The surface that this binder came to cover is made of a helical stretch near the target's C-terminus, the strands and loops at its N-terminus, and a short loop from the middle of the chain. The target is an AP2 domain-containing protein from Pseudomonadota, possibly a single domain of it, and the binder is a 64-residue helical miniprotein. Every structure and effect described here was computed, and none was measured.

Target sequence: MQYREHIIYTGEKFYVPENIQRIDIDYPKSTHGWQVRYAGKTKFFSDHNSERIGAEQALQQAIVHLTKMIDKYRAPTSLRRQTSPRKKTDLPLGISGPLMRVNKGRNTVEYNYSISIPRFGLKPTTKRVYIGTDKTFSPAKCRAALKRAKEIRKEAEKAYILAATEARRADNELLLEMSHWTEADIASHQSH

Starting binder: MSALEELRSAMFDFLEEMRRRRRRGGSEDAARRRRAFRRFLRAFRSGSISFEELLELIRAALRS

Each design was made by mutating the best binder so far, called the working design, and was compared with it.

## Design 1: M11->R

M11->R put a positive charge in place of a hydrophobic side chain in the binder's first helix. The starting binder had no reliable placement on the target, so M11 had no contacts to assign. Predicted affinity declined, and the mutation was dropped. The variant could not be placed confidently either, leaving the cause unclear.

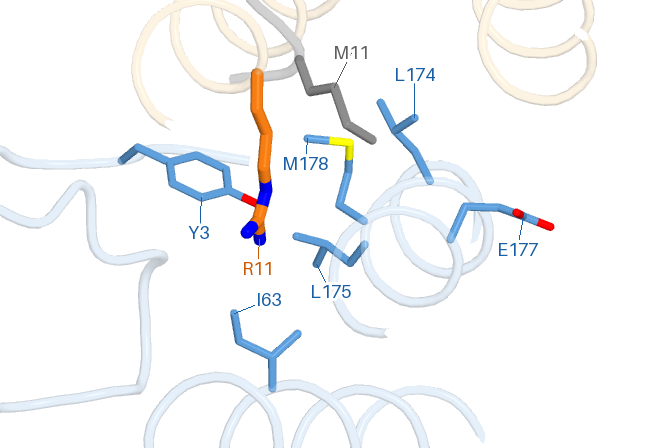
M11->R near target Y3, L174, L175 and M178, with the old side chain in gray, the new one in orange and target residues in blue. Throughout, dashed lines are the polar contacts of just the one model drawn; only those that persist from model to model count as bonds in the text.

## Design 2: E16->H and F44->T

E16->H removed an acid from the first helix, and F44->T removed an aromatic ring from the second. Neither original residue had known partners. Modelled with the target, the variant appeared to be a weaker binder and was set aside. Its position remained uncertain, and the two effects could not be separated.

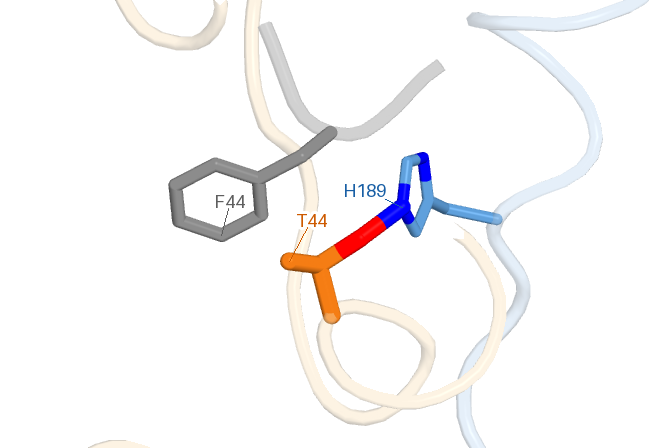
F44->T near target H189, with the old binder laid onto the new pose.

## Design 3: E16->N and R34->Y

E16->N in the first helix and R34->Y in the second replaced two charged residues, both still without assignable contacts. The complex was predicted to be far tighter, and this became the working design.

The binder now had a defined pose. Its N16 lay against target Q2 and Y3 and hydrogen-bonded to the Y3 backbone. Its Y34 packed against target A170 and D171 and hydrogen-bonded to D171. Tyrosine plausibly suited this spot by offering both a flat packing surface and a hydroxyl, although either mutation could have driven the gain.

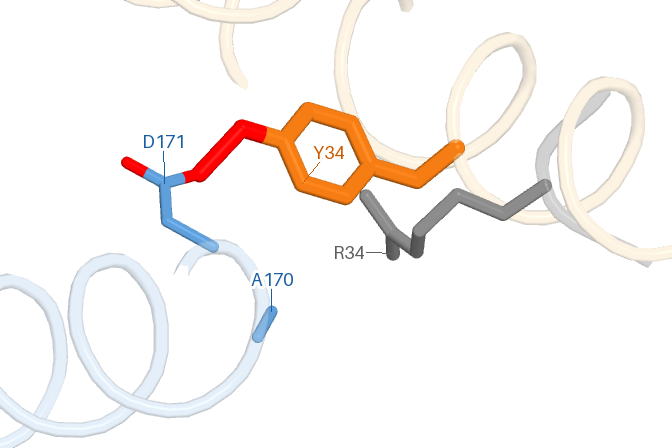
R34->Y beside target A170 and D171.

## Design 4: L4->F and F37->Q

L4->F enlarged a first-helix residue that nestled against target W181, T182, E183 and I186, with a backbone hydrogen bond to E183. F37->Q made a second-helix residue polar where it had rested on target L174. The modelled grip was far looser, and both were discarded. No reliable pose survived. The ring may have crowded the leucine's site, the glutamine may have covered L174 poorly, or both.

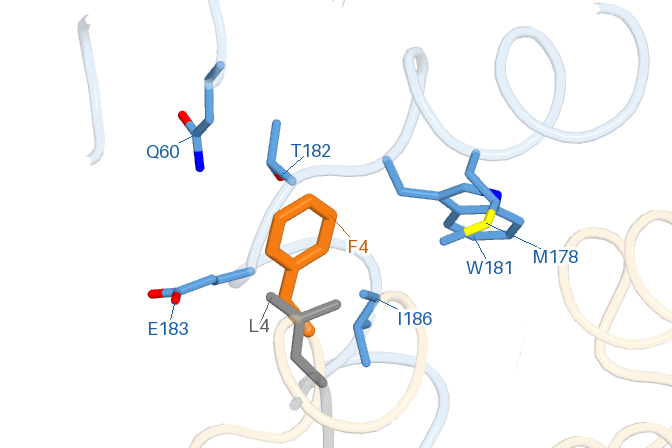
L4->F among target M178, W181, T182, E183 and I186.

## Design 5: G25->E

G25->E added an acidic side chain to the loop between the first two helices, where the glycine only grazed target G121, L122 and K123. The prediction was that this hurt binding badly, so the glycine stayed.

E25 found no lasting partner. Farther away, binder R8 lost its packing on target Y15, and binder F12 left target R4 and V16, while binder M1 and D13 picked up contacts. Glycine allows backbone angles that other residues resist, so replacing it may have altered the turn and shifted the first helix.

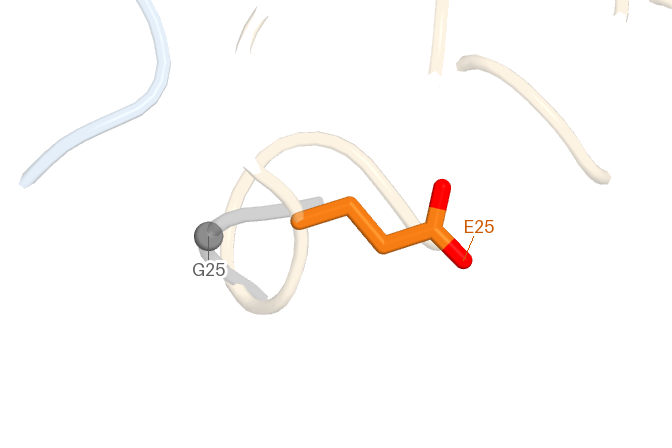
G25->E, with the old binder laid onto the new pose and no target residue close enough to draw.

## Design 6: R45->K

R45->K kept the positive charge at a second-helix position that packed on target W181 and made a backbone hydrogen bond to H189. Predicted affinity improved, and the lysine joined the working design.

K45 preserved both contacts, added packing on H189 and formed a salt bridge with target E177, although binder R19 lost a hydrogen bond to the backbone of target M1. The slimmer lysine probably presented its charge to E177 more easily while still lying along the tryptophan.

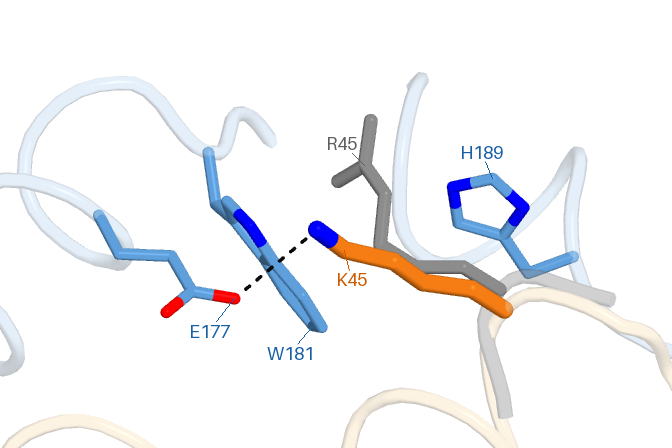
R45->K with target E177, W181 and H189.

## Design 7: E28->R and A30->T

E28->R and A30->T changed two residues early in the second helix, neither in steady contact with the target. In the model, the variant looked like a weaker binder, and it was not kept.

The new side chains also stayed clear of the target. Binder R38 and L41 gained packing, but binder M11 and F12 lost theirs on target L175, and binder G26 lost its backbone hydrogen bond with target G121. This suggested an indirect effect on how the helices sat.

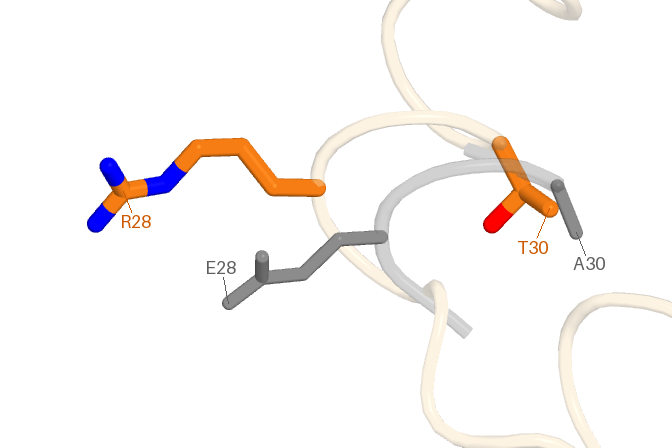
E28->R and A30->T, with no target residue close enough to draw.

## Design 8: G25->E

G25->E was tried again, now with K45 present and the glycine brushing target G121 and L122. The computed complex was far looser, and the working design stood.

E25 again lacked a steady partner, and the same R8 and F12 contacts disappeared from the binder's first helix, though R8 gained a salt bridge with target E56. The repetition supported a structural role for the glycine.

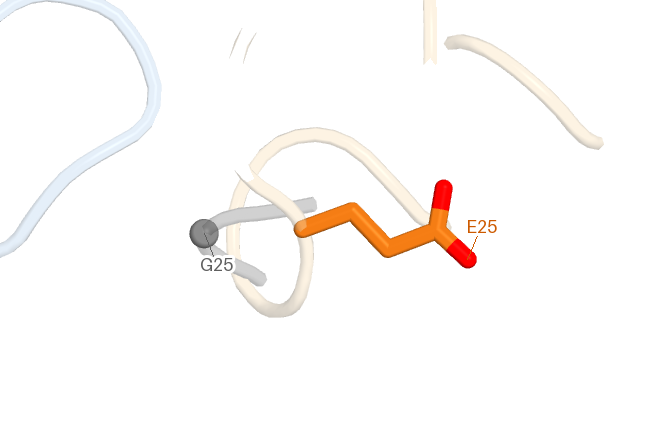
G25->E with the old binder laid onto the new pose; no target residue is near enough to show.

## Design 9: L4->M and K45->V

L4->M put a more flexible side chain into the site formed by target W181, T182, E183 and I186. K45->V shortened the residue that touched target E177, W181 and H189. The predicted hold on the target was far weaker, and neither was retained.

The binder lost its defined pose. Valine could not form the salt bridge and is a poor helix former, while methionine may have fitted less snugly than leucine. Their separate contributions were unknown.

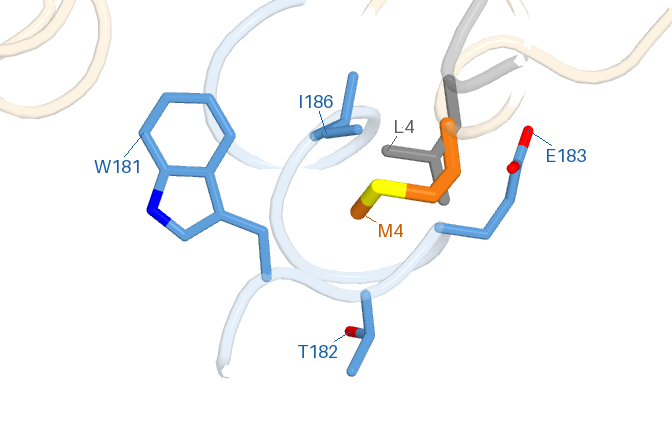
L4->M against target W181, T182, E183 and I186.

## Design 10: S27->R

S27->R lengthened a residue at the start of the second helix that touched target G121 and shared a backbone hydrogen bond with it. This was predicted to help binding and was carried forward.

R27 kept that bond, extended its packing across target F120, G121 and L122, and hydrogen-bonded to the F120 backbone. Arginine likely suited this loop because its long stem could lie along nonpolar groups while its tip reached an exposed backbone carbonyl.

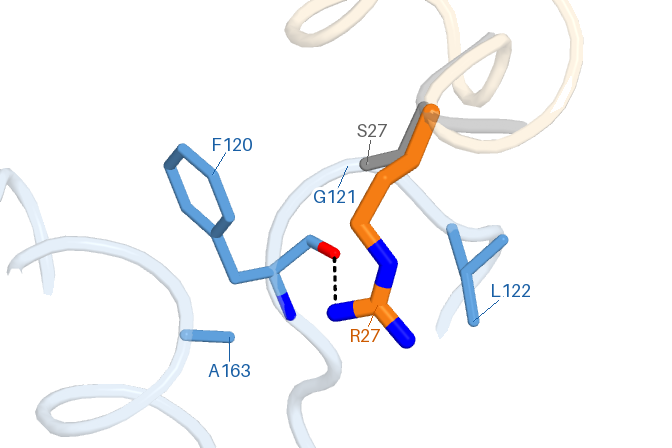
S27->R with target F120, G121, L122 and A163.

## Design 11: R19->T

R19->T shortened a first-helix residue that formed a salt bridge with target E18, packed on Q2 and hydrogen-bonded to the M1 backbone. Predicted affinity fell sharply, so the arginine remained.

T19 kept the M1 and Q2 contacts but not the salt bridge. Binder R8 and F12 also lost packing on the target's N-terminal region, while binder L15 gained some on target L174. A long, positive side chain probably helped hold this helix in place.

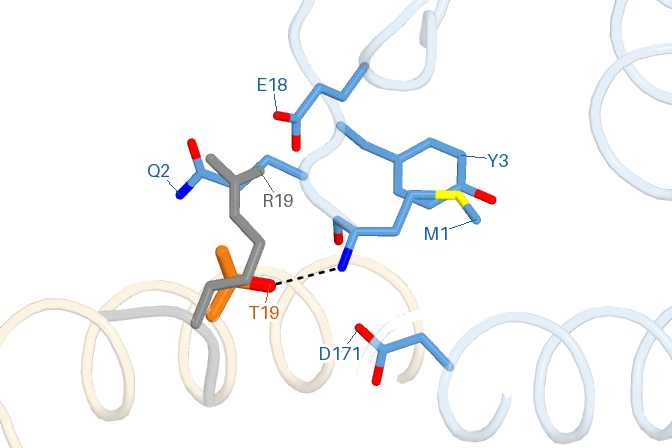
R19->T near target M1, Q2, Y3, E18 and D171.

## Design 12: A30->T

A30->T was next tested alone, at a second-helix position with no steady target contact. The modelled variant appeared to bind far more weakly and was dropped.

T30 had no steady contact either, and binder R38 even gained a salt bridge with target E173, so the contacts did not explain the result. Threonine's branched side chain favors helices less than alanine does, which might also have mattered in design 7.

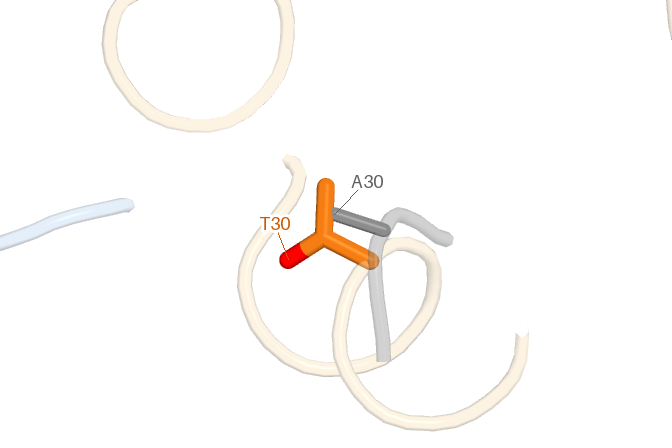
A30->T, with no target residue close enough to draw.

## Design 13: D13->E and R38->W

D13->E lengthened a first-helix acid with no steady partner, and R38->W replaced a second-helix arginine that formed a salt bridge with target E177. The complex was computed to be tighter, and both entered the working design.

E13 still made no steady contact. W38 packed across target E173, L174 and E177, and binder L15 gained packing on L174. Covering the leucine and the glutamates' nonpolar stems may have outweighed the lost salt bridge, especially as binder K45 still paired with E177. No design isolated the tryptophan, however, and glutamate's greater helix preference could have contributed.

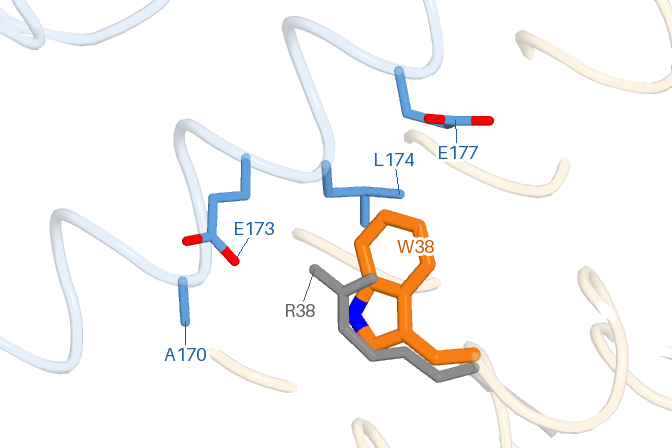
R38->W with target A170, E173, L174 and E177.

## Design 14: R19->E

R19->E reversed the charge of a binder residue that by then packed on target Y3 and D171 and formed salt bridges with E18 and D171. The predicted grip loosened, and the mutation was rejected.

E19 settled against target M1 and Q2 instead, hydrogen-bonding to the M1 backbone. Binder R23 gained a contact, while F12 and K45 each lost one. As with threonine, the missing positive charge was the likely cause.

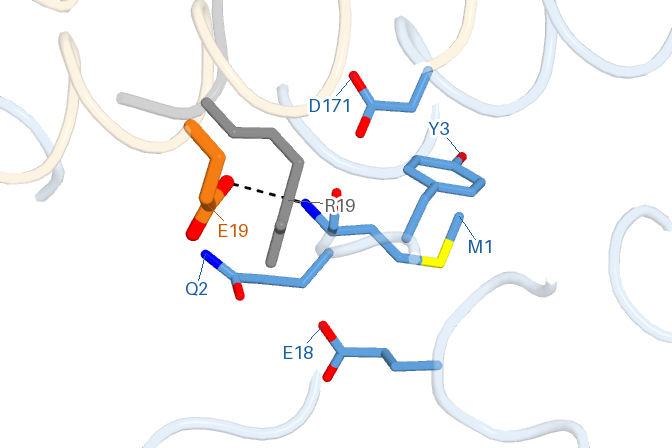
R19->E near target M1, Q2, Y3, E18 and D171.

## Design 15: E5->S and G25->S

E5->S shortened a first-helix residue that skimmed target K13 and Y15, and G25->S altered the loop glycine lying lightly against target G121, L122 and K123. Predicted binding suffered greatly, and neither was adopted.

S5 only grazed target E183, and S25 had no steady partner. Binder G26 lost its hydrogen bond with target G121, and binder R27 left F120, gaining a salt bridge with E166. This fitted a loop that needed glycine, though E5->S could have shared the blame.

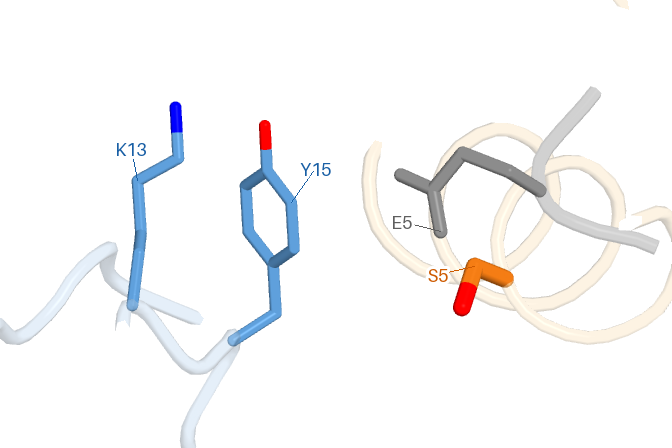
E5->S near target K13 and Y15.

## What the target wants

Design 13 was the best overall, with a confidently modelled interface and far better predicted binding than the start. It carried D13->E, E16->N, S27->R, R34->Y, R38->W and R45->K.

Final binder: MSALEELRSAMFEFLNEMRRRRRRGGREDAARRYRAFWRFLRAFKSGSISFEELLELIRAALRS

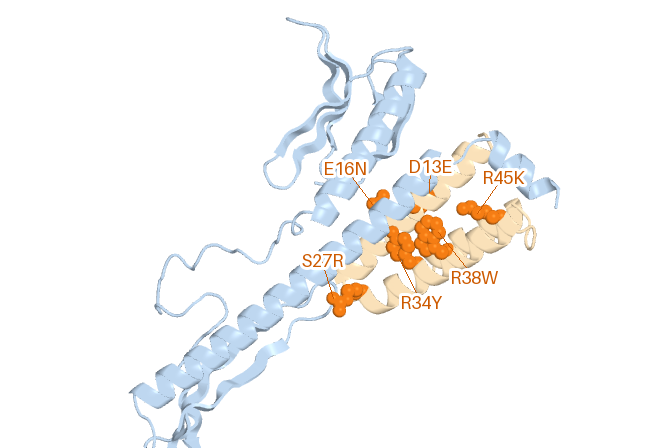
The final complex, with the target in pale blue, the binder in pale orange and side chains that differ from the start as orange spheres.

The predictions favored hydrophobic cover along the target's C-terminal helices. Binder M11, L15, Y34, F37 and W38 surrounded target L174, while L4, L7, L41, F44 and F51 covered the patch around W181 and I186. Binder F12 joined target M178 to the N-terminal Y3 and Y15. Several of these positions were never mutated, so their roles rested on the modelled contacts alone.

Around that core, the predictions favored long, positive side chains facing target acids: R8 with E56, R19 with E18 and D171, R22 with D171, and K45 with E177. They also favored R27 along the target's F120 loop and the hydrogen bond from Y34 to D171. N16 and E13 arrived in paired mutations and had no steady contacts in the final complex.

The modelled results argued against removing the positive charge at binder position 19, replacing G25 or putting threonine at position 30, even though the last two positions hardly met the target. They also cautioned against arginine at position 11 and, on the evidence of paired mutations only, against changing L4, F37, F44 or K45.